# Reading a nanobody interface, one mutation at a time

The target is a VOC domain-containing protein from Actinomycetota.

Target sequence: MKLQHVTVPIPHDGGDAARAFYGGLLGLEERDVLPALDPSRFIWFRVGGERELHLMLTDEPPPERPHFCLVTETLEEHAALRARLEGSGVATRDGTQLVGRLRFTCRDPFGNLIELAHLLD

Starting nanobody, numbered sequentially along the chain shown: EVQLVESGGGLVRAGGSLRLSCAASLRGVTFSNSVFGWFRQDPGKEREFVAAIIVRKGSTSYPDSVKGRFTISKDNARNAVYLQMNNLKPEDTAVYYCAVYVISRKLKTISQYWGQGTQVTVSS

Predicted structure:
């Protein structure tokens, strides 16, 4: 089986901030929500190929520690992404050093934890 | 060892232009495996991203606040990057820092180095 998407919560008024962060800073491509779903409750992004990140507009707060990981294709893209995030006021934290992986974490404007990594092999 | 030296700062009137230079001394490191950035900082504020260039691809990025006015460029022969700043505004007043992210695929590392900064002052 394959992971097709993950869903994370954002506040009902978070749409503009979410698009600025995920679309603007992370560079993810927004996708249309499927017609059977209410488009006022979801924002969808493509995260490489057929995979998606779904933002659900809800009163539920973001979890503290559960997170997902996005990877860049090159080390240069990883470095440039970190520079862009930090220079836009997004705090980053180095993760525990792992063999074959460079990584840091940040939070979206609402508190959702995100790992950003480059796989070295 | 990596050292960065910024130059080209100064006092300029609103609407004017400046060109900042960042000369890199790269020992044991390939310029083409680097990402260069320009950042700026007002006293008491956090550092703000201004421009970046991925040297190998030549691809650039800017925040909306400077897009269309500022241009980052590189000179591979001189191990240098530049920031052309046009149509300067008083809010562009800051200390401008050059930074480099040096990529070593062999060592599996990214190392960050900063220059000491150059003052840009835009008077109305």
């Amino acid at each position: 089986m394959k992971l097709q998407h993950v869903t994370v919560p954002i506040p009902h008024d978070g749409g503009d901030a979410a698009r600025a962060f995920y679309g603007g800073l992370l560079g993810l491509e927004e996708r249309d929500v499927l017609p059977a779903l209410d488009p006022s409750r979801f924002i969808w992004f493509r995260v490489g190929g057929e995979r998606e990140l779904h933002l659900m507009l809800t009163d539920e707060p973001p979890p503290e520690r559960p997170h997902f990981c996005l990877v860049t294709e090159t080390l240069e893209e990883h470095a440039a992404l970190r520079a862009r995030l930090e220079g836009s006021g997004v705090a980053t934290r180095d993760g525990t050093q792992l063999v074959g992986r460079l990584r840091f974490t940040c939070r979206d404007p609402f508190g959702n934890l995100i790992e950003l990594a480059h796989l070295l092999d | 060892e990596v050292q960065l030296v910024e130059s080209g700062g100064g006092l300029v009137r609103a609407g004017g232009s400046l060109r900042l230079s960042c000369a890199a001394s790269l020992r044991g490191v390939t310029f083409s495996n680097s990402v260069f950035g320009w950042f700026r900082q007002d006293p008491g504020k956090e550092r703000e991203f201004v421009a970046a260039i991925i040297v190998r691809k030549g691809s650039t990025s800017y925040p909306d606040s400077v897009k269309g006015r500022f241009t980052i460029s590189k000179d591979n022969a001189r191990n240098a990057v530049y920031l052309q700043m046009n149509n300067l505004k008083p809010e562009d007043t800051a200390v401008y820092y050059c930074a480099v992210y040096v990529i070593s695929r062999k060592l599996k590392t990214i190392s960050q180095y900063w220059g000491q900064g150059t003052q840009v002052t835009v008077s109305s």

Everything said here about structure and binding is inferred by computation; none of it has been observed in an experiment.

## 1. Ile54 to Tyr

Does changing the binder's Ile54, in CDR2, to Tyr help or harm its predicted binding? It harms it, by a plain margin, so Ile54 stays. Tyr is larger than Ile and brings a ring and a hydroxyl. Neither design has a reliably modelled interface, though, so there are no contacts to explain the result.

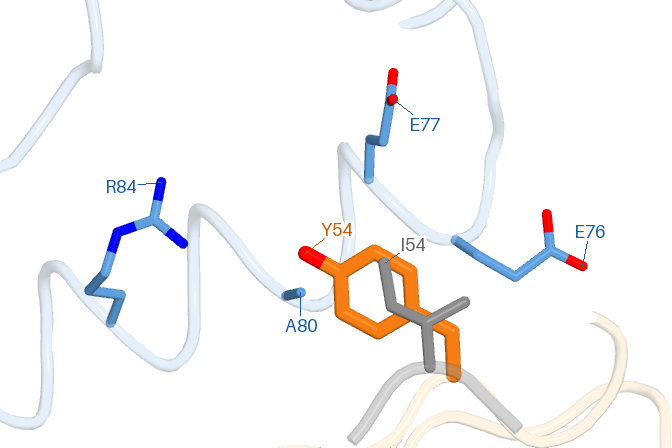
Close-up of Ile54 to Tyr, with the old side chain in gray, the new one in orange and the target's Glu76, Glu77, Ala80 and Arg84 in blue. Only one of the repeated predictions is pictured each time, with dashes for its possible hydrogen bonds; the text counts only contacts that most of the models share.

## 2. Ile103 to Thr

Would Ile103 to Thr, in the binder's CDR3, make a better binder? Probably, yes: the design is predicted to be plainly better, and it becomes the incumbent. The starting model gives no dependable contacts for Ile103. Thr103 is modelled against the target's Leu75 and Glu76, with a hydrogen bond to Glu76. A small side chain with both a methyl and a hydroxyl plausibly suits this pairing of a greasy residue with a charged one.

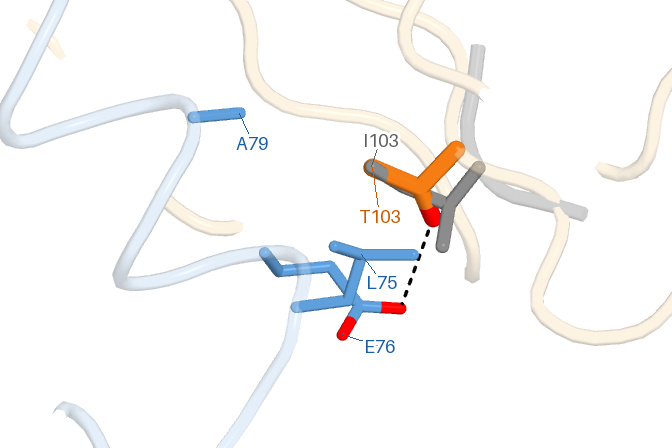
Close-up of Ile103 to Thr, with the target's Leu75, Glu76 and Ala79.

## 3. Ser104 to Asn

What would you expect Ser104 to Asn, next door in CDR3, to do to the strength of binding? Probably weaken it, and by a large margin; the incumbent keeps Ser104. That serine only grazes the target's Leu75, so little direct contact is at stake. With Asn, the model no longer settles on a trustworthy arrangement. Asn is bulkier, which may disturb the loop, but the contacts don't show how.

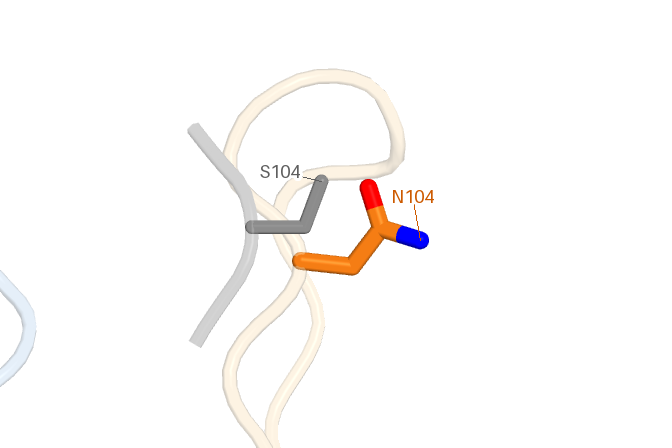
Close-up of Ser104 to Asn; no target residue is close enough to be drawn.

## 4. Tyr101 to Ser

If Tyr101 in the binder's CDR3 became Ser, would binding to the target suffer? Yes, the prediction is that it would suffer badly, so Tyr101 remains. In the incumbent, its side chain rests against the target's Ala83, on a helix. Ser is much smaller and has no ring, and its design yields no reliable interface. The likely cost is the lost aromatic surface against that alanine.

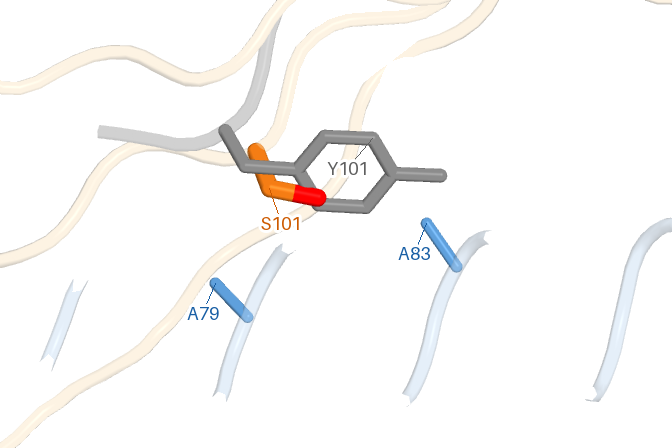
Close-up of Tyr101 to Ser, with the target's Ala79 and Ala83.

## 5. Asn33 to Tyr

Is it true that, relative to the incumbent, Asn33 to Tyr in CDR1 would favor binding to the target? True, according to the model: the design is plainly better and becomes the new incumbent, now with Tyr33 and Thr103. The local picture hardly changes, since Asn33 and Tyr33 each make only slight contact with the target's Glu76. Tyr offers a larger, aromatic side chain, but these contacts alone don't account for the gain.

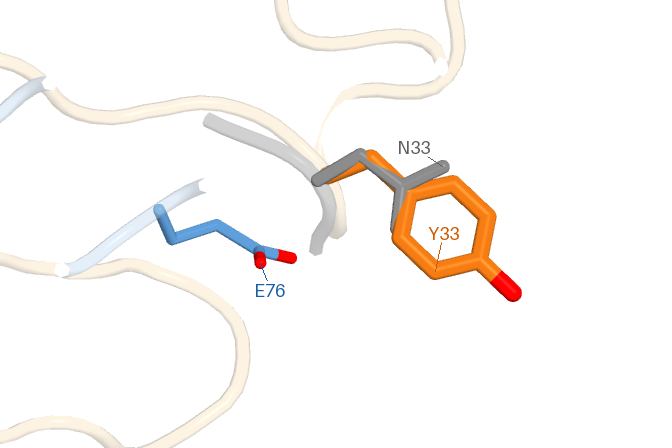
Close-up of Asn33 to Tyr, with the target's Glu76.

## 6. Arg105 to Glu

In the computational model, does Arg105 to Glu, in CDR3, tighten or loosen the complex with the target? It loosens it, by a large margin, and Arg105 is kept. This is surprising if you only tally contacts. Arg105 lightly touches the target's Leu75, Leu120 and Asp121, whereas Glu105 packs against Leu75 and gains hydrogen bonds to that residue's backbone and to His118. One plausible cost is charge: the mutation puts a negative side chain where a positive one sat near Asp121.

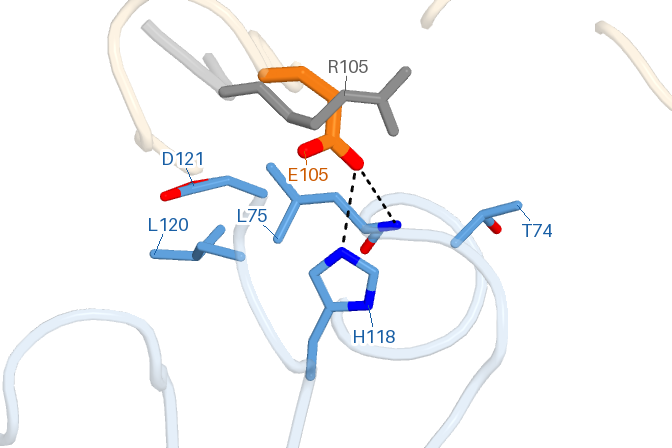
Close-up of Arg105 to Glu, with the target's Thr74, Leu75, His118, Leu120 and Asp121.

## 7. Ser104 to Asn, with Tyr33 present

Now that the incumbent carries Tyr33, does Ser104 to Asn help or harm the predicted binding? It harms it, again by a large margin, and Ser104 stays. This time the model does place the variant, and Asn104 brushes the target's Leu75 much as Ser104 did. The contact at this position therefore doesn't explain the loss. Asn's extra size may matter more within the loop than against the target.

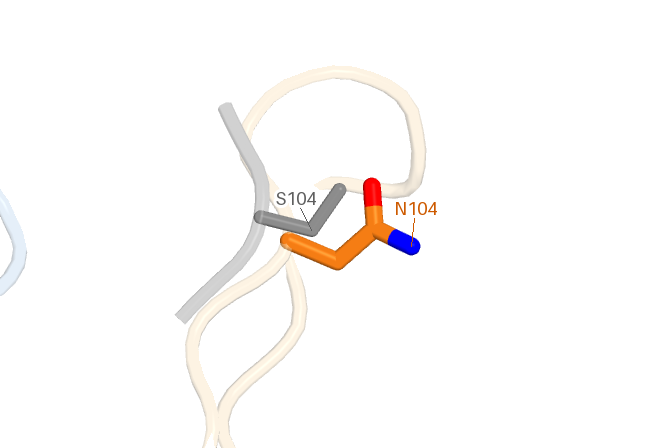
Close-up of Ser104 to Asn in the design with Tyr33; no target residue is close enough to be drawn.

## 8. Tyr101 to Trp

Would Tyr101 to Trp make the binder better? Probably, yes. The design is predicted to be plainly better, and Trp101 joins Tyr33 and Thr103 in the incumbent. Tyr101 sits against the target's Ala83; Trp101 covers both Ala79 and Ala83 on the same helix. Alanines leave room for a large partner, and the broader aromatic surface of Trp plausibly makes fuller use of it.

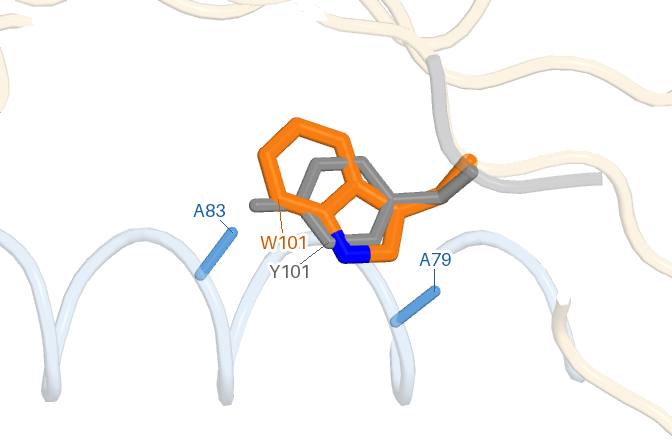
Close-up of Tyr101 to Trp, with the target's Ala79 and Ala83.

## 9. Ser104 to Asn, with Trp101 present

With Trp101 now in place, what would you expect Ser104 to Asn to do to the strength of binding? Probably weaken it, once more by a large margin, so Ser104 is retained. The serine still makes only a glancing contact with the target's Leu75, and the Asn design again has no dependable interface. The added bulk remains a possible reason, though not one the contacts can confirm.

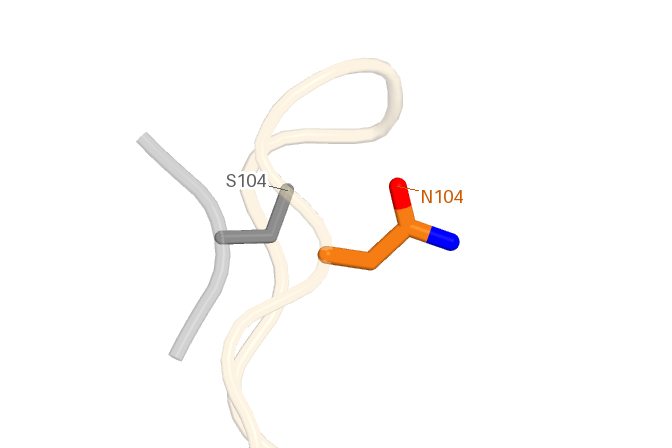
Close-up of Ser104 to Asn in the design with Trp101, the variant laid onto the earlier design's pose; no target residue is close enough to be drawn.

## 10. Lys108 to Leu

If Lys108, further along the binder's CDR3, became Leu, would binding suffer? Yes, it is predicted to suffer greatly, and Lys108 stays. The lysine lies against the target's Leu120, so a greasy replacement might look natural there. Yet the Leu design loses its well-defined placement. The mutation removes a positive charge, but the modelled contacts show no charged partner for Lys108, so the cause stays open.

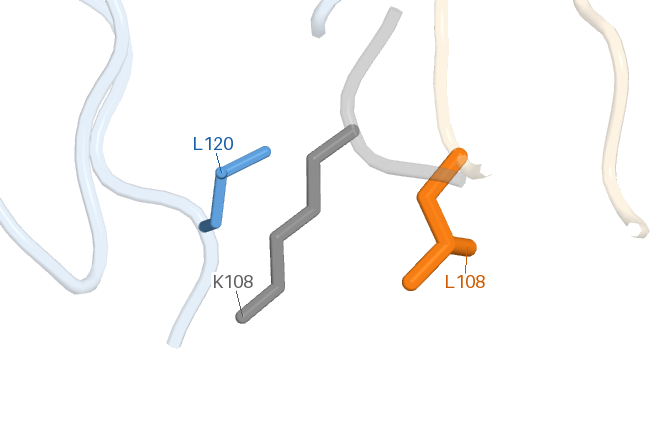
Close-up of Lys108 to Leu, the variant laid onto the earlier design's pose, with the target's Leu120.

## 11. Tyr33 to Ser

Is it true that Tyr33 to Ser would favor binding relative to the incumbent? False; it is predicted to disfavor binding strongly, and Tyr33 is kept. Both side chains only skim the target's Glu76, but the binder's modelled position shifts. Elsewhere, Arg105 loses its packing on the target's Leu120 and its hydrogen bond to that residue's backbone. The larger aromatic side chain may help hold the binder in its favored position.

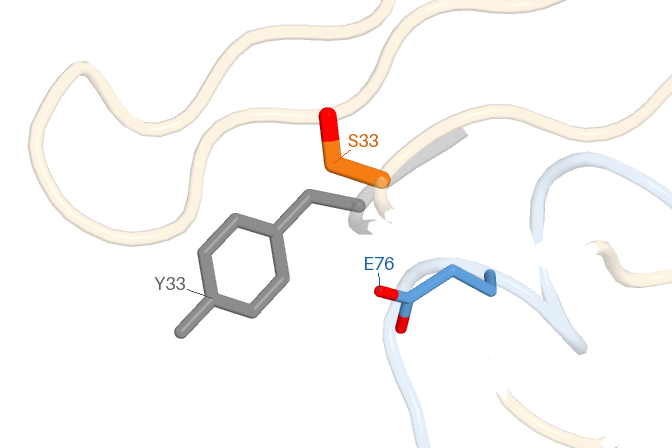
Close-up of Tyr33 to Ser, with the target's Glu76.

## 12. Arg56 to Leu

In the model, does Arg56 to Leu, in CDR2, tighten or loosen the complex? It loosens it, by a large margin, so Arg56 stays. In the incumbent, this arginine forms a salt bridge with the target's Glu76. Leu carries no charge and cannot replace that attraction, which is the likely reason the design loses its confident placement.

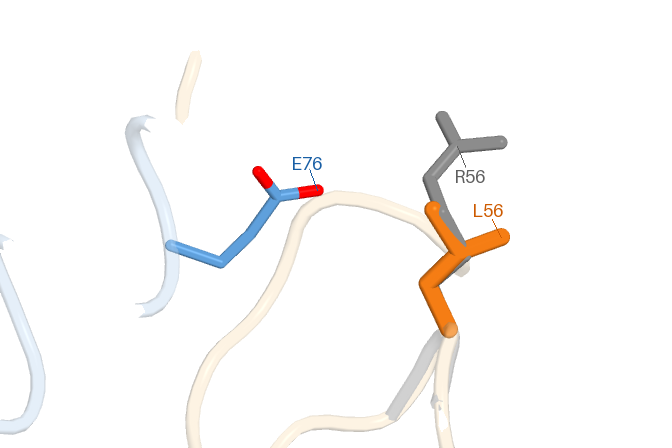
Close-up of Arg56 to Leu, the variant laid onto the earlier design's pose, with the target's Glu76.

## 13. Val35 to Tyr

Does Val35 to Tyr, in CDR1, help or harm the predicted binding? It harms it severely, and the incumbent keeps Val35. The valine nestles against the target's Glu76 and Ala80. Tyr is far larger, and no reliable interface emerges with it; the probable problem is too much bulk in a place that a compact side chain already fills.

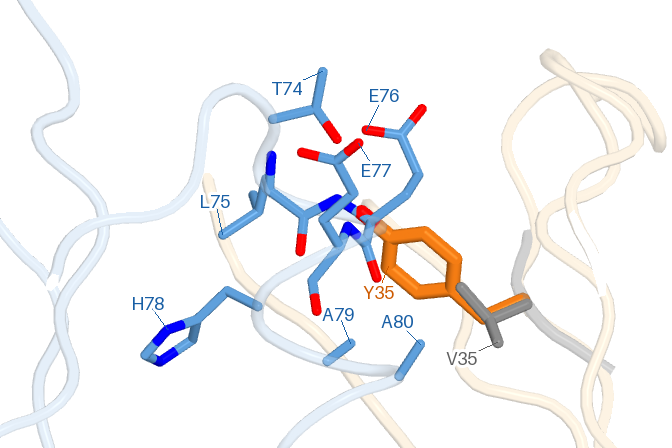
Close-up of Val35 to Tyr, the variant laid onto the earlier design's pose, with the target's Thr74, Leu75, Glu76, Glu77, His78, Ala79 and Ala80.

## 14. Thr103 to Arg

Would Thr103 to Arg make the binder better? Probably not; it looks far worse, and Thr103 remains. An arginine near the target's Glu76 sounds attractive on charge alone. But Thr103 also packs against Leu75, and the long Arg side chain may be too big for the space that Thr occupies. The modelled interface is no longer dependable.

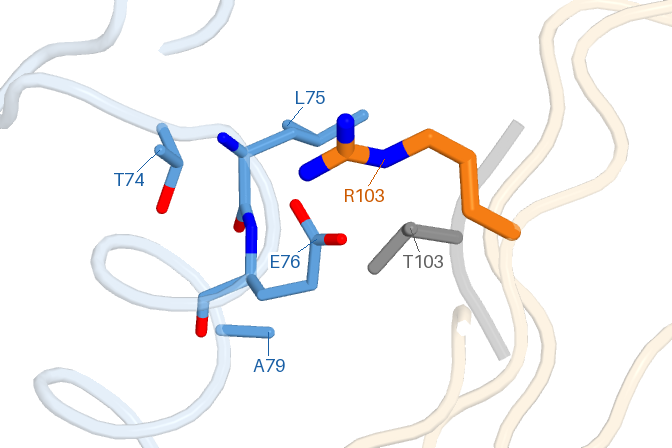
Close-up of Thr103 to Arg, the variant laid onto the earlier design's pose, with the target's Thr74, Leu75, Glu76 and Ala79.

## 15. Trp101 to Leu

What would you expect Trp101 to Leu to do to the strength of binding? Probably weaken it, by a large margin; Trp101 stays. Leu is still greasy, but it is smaller and has no ring. It probably cannot cover the target's Ala79 and Ala83 as Trp does, and the design has no confident placement.

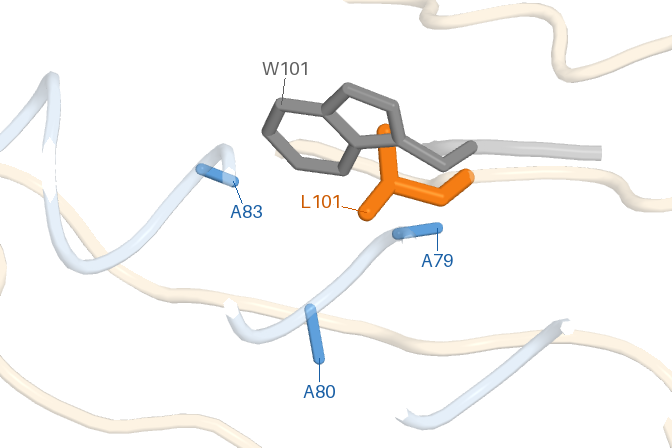
Close-up of Trp101 to Leu, with the target's Ala79, Ala80 and Ala83.

## 16. Thr103 to Ile

If Thr103 went back to Ile, now beside Tyr33 and Trp101, would binding suffer? Yes, the model expects it to suffer greatly, and Thr103 is kept. Ile is close to Thr in shape but lacks the hydroxyl. That points to polarity as the likely difference next to the target's Glu76, although the Ile design gives no reliable contacts to check.

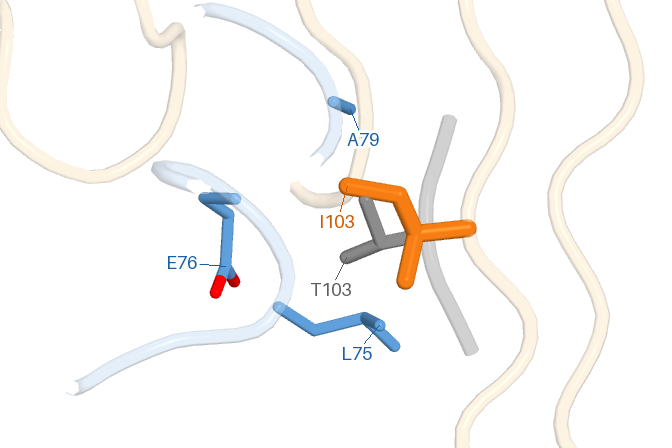
Close-up of Thr103 to Ile, with the target's Leu75, Glu76 and Ala79.

## 17. Arg56 to Trp

Is it true that Arg56 to Trp would favor binding relative to the incumbent? False; it is predicted to disfavor binding strongly, and Arg56 stays. Trp brings plenty of surface but no positive charge, so the salt bridge with the target's Glu76 cannot form. That loss is the likely reason the model finds no settled interface.

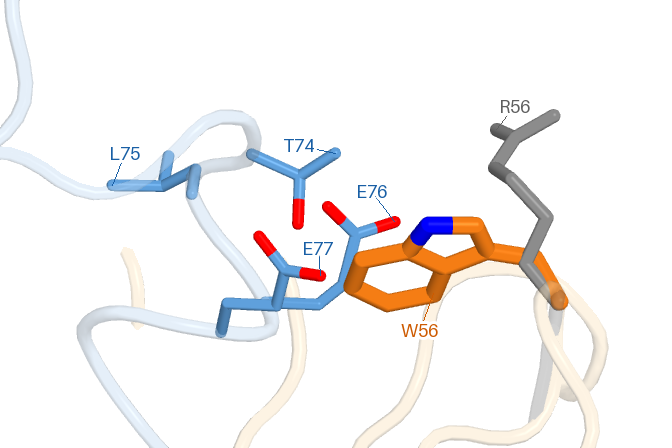
Close-up of Arg56 to Trp, the variant laid onto the earlier design's pose, with the target's Thr74, Leu75, Glu76 and Glu77.

## What this target wants from a binder

The best design overall is the incumbent with Tyr33, Trp101 and Thr103, predicted to be far better than the start, with moderate confidence in its interface.

Final sequence: EVQLVESGGGLVRAGGSLRLSCAASLRGVTFSYSVFGWFRQDPGKEREFVAAIIVRKGSTSYPDSVKGRFTISKDNARNAVYLQMNNLKPEDTAVYYCAVWVTSRKLKTISQYWGQGTQVTVSS

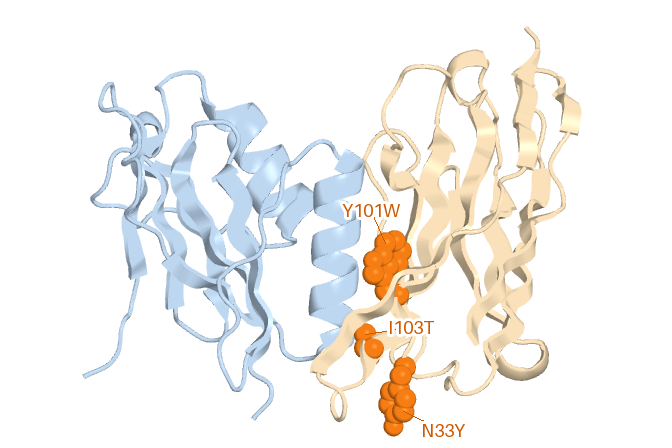
The whole final complex, with the target in pale blue, the binder in pale orange and the side chains that differ from the start as orange spheres.

The predictions favor a binder that fits a helix lined with alanines and edged with acids. Position 101 wants a large aromatic: Trp over Tyr, with Ser and Leu both poor. Position 103 wants something small and polar beside the target's Leu75 and Glu76; Ile lacks the polarity and Arg the compactness. Position 56 wants a positive charge for Glu76, and Lys57 makes a similar salt bridge with Glu77, though it was never varied.

Position 35 favors compact Val over Tyr, and Ile54, which packs near Glu76, Glu77 and Ala80 in the final model, also outdid Tyr, though that comparison was made in the starting design. Arg105, which reaches His118 and Leu120, is best left positive, and Lys108 is best kept, for reasons still unclear. Tyr33 is favored over Asn and Ser despite its slight contact. Ser104 shows the same caution from the other side: it hardly meets the target, yet Asn there is predicted to be costly every time.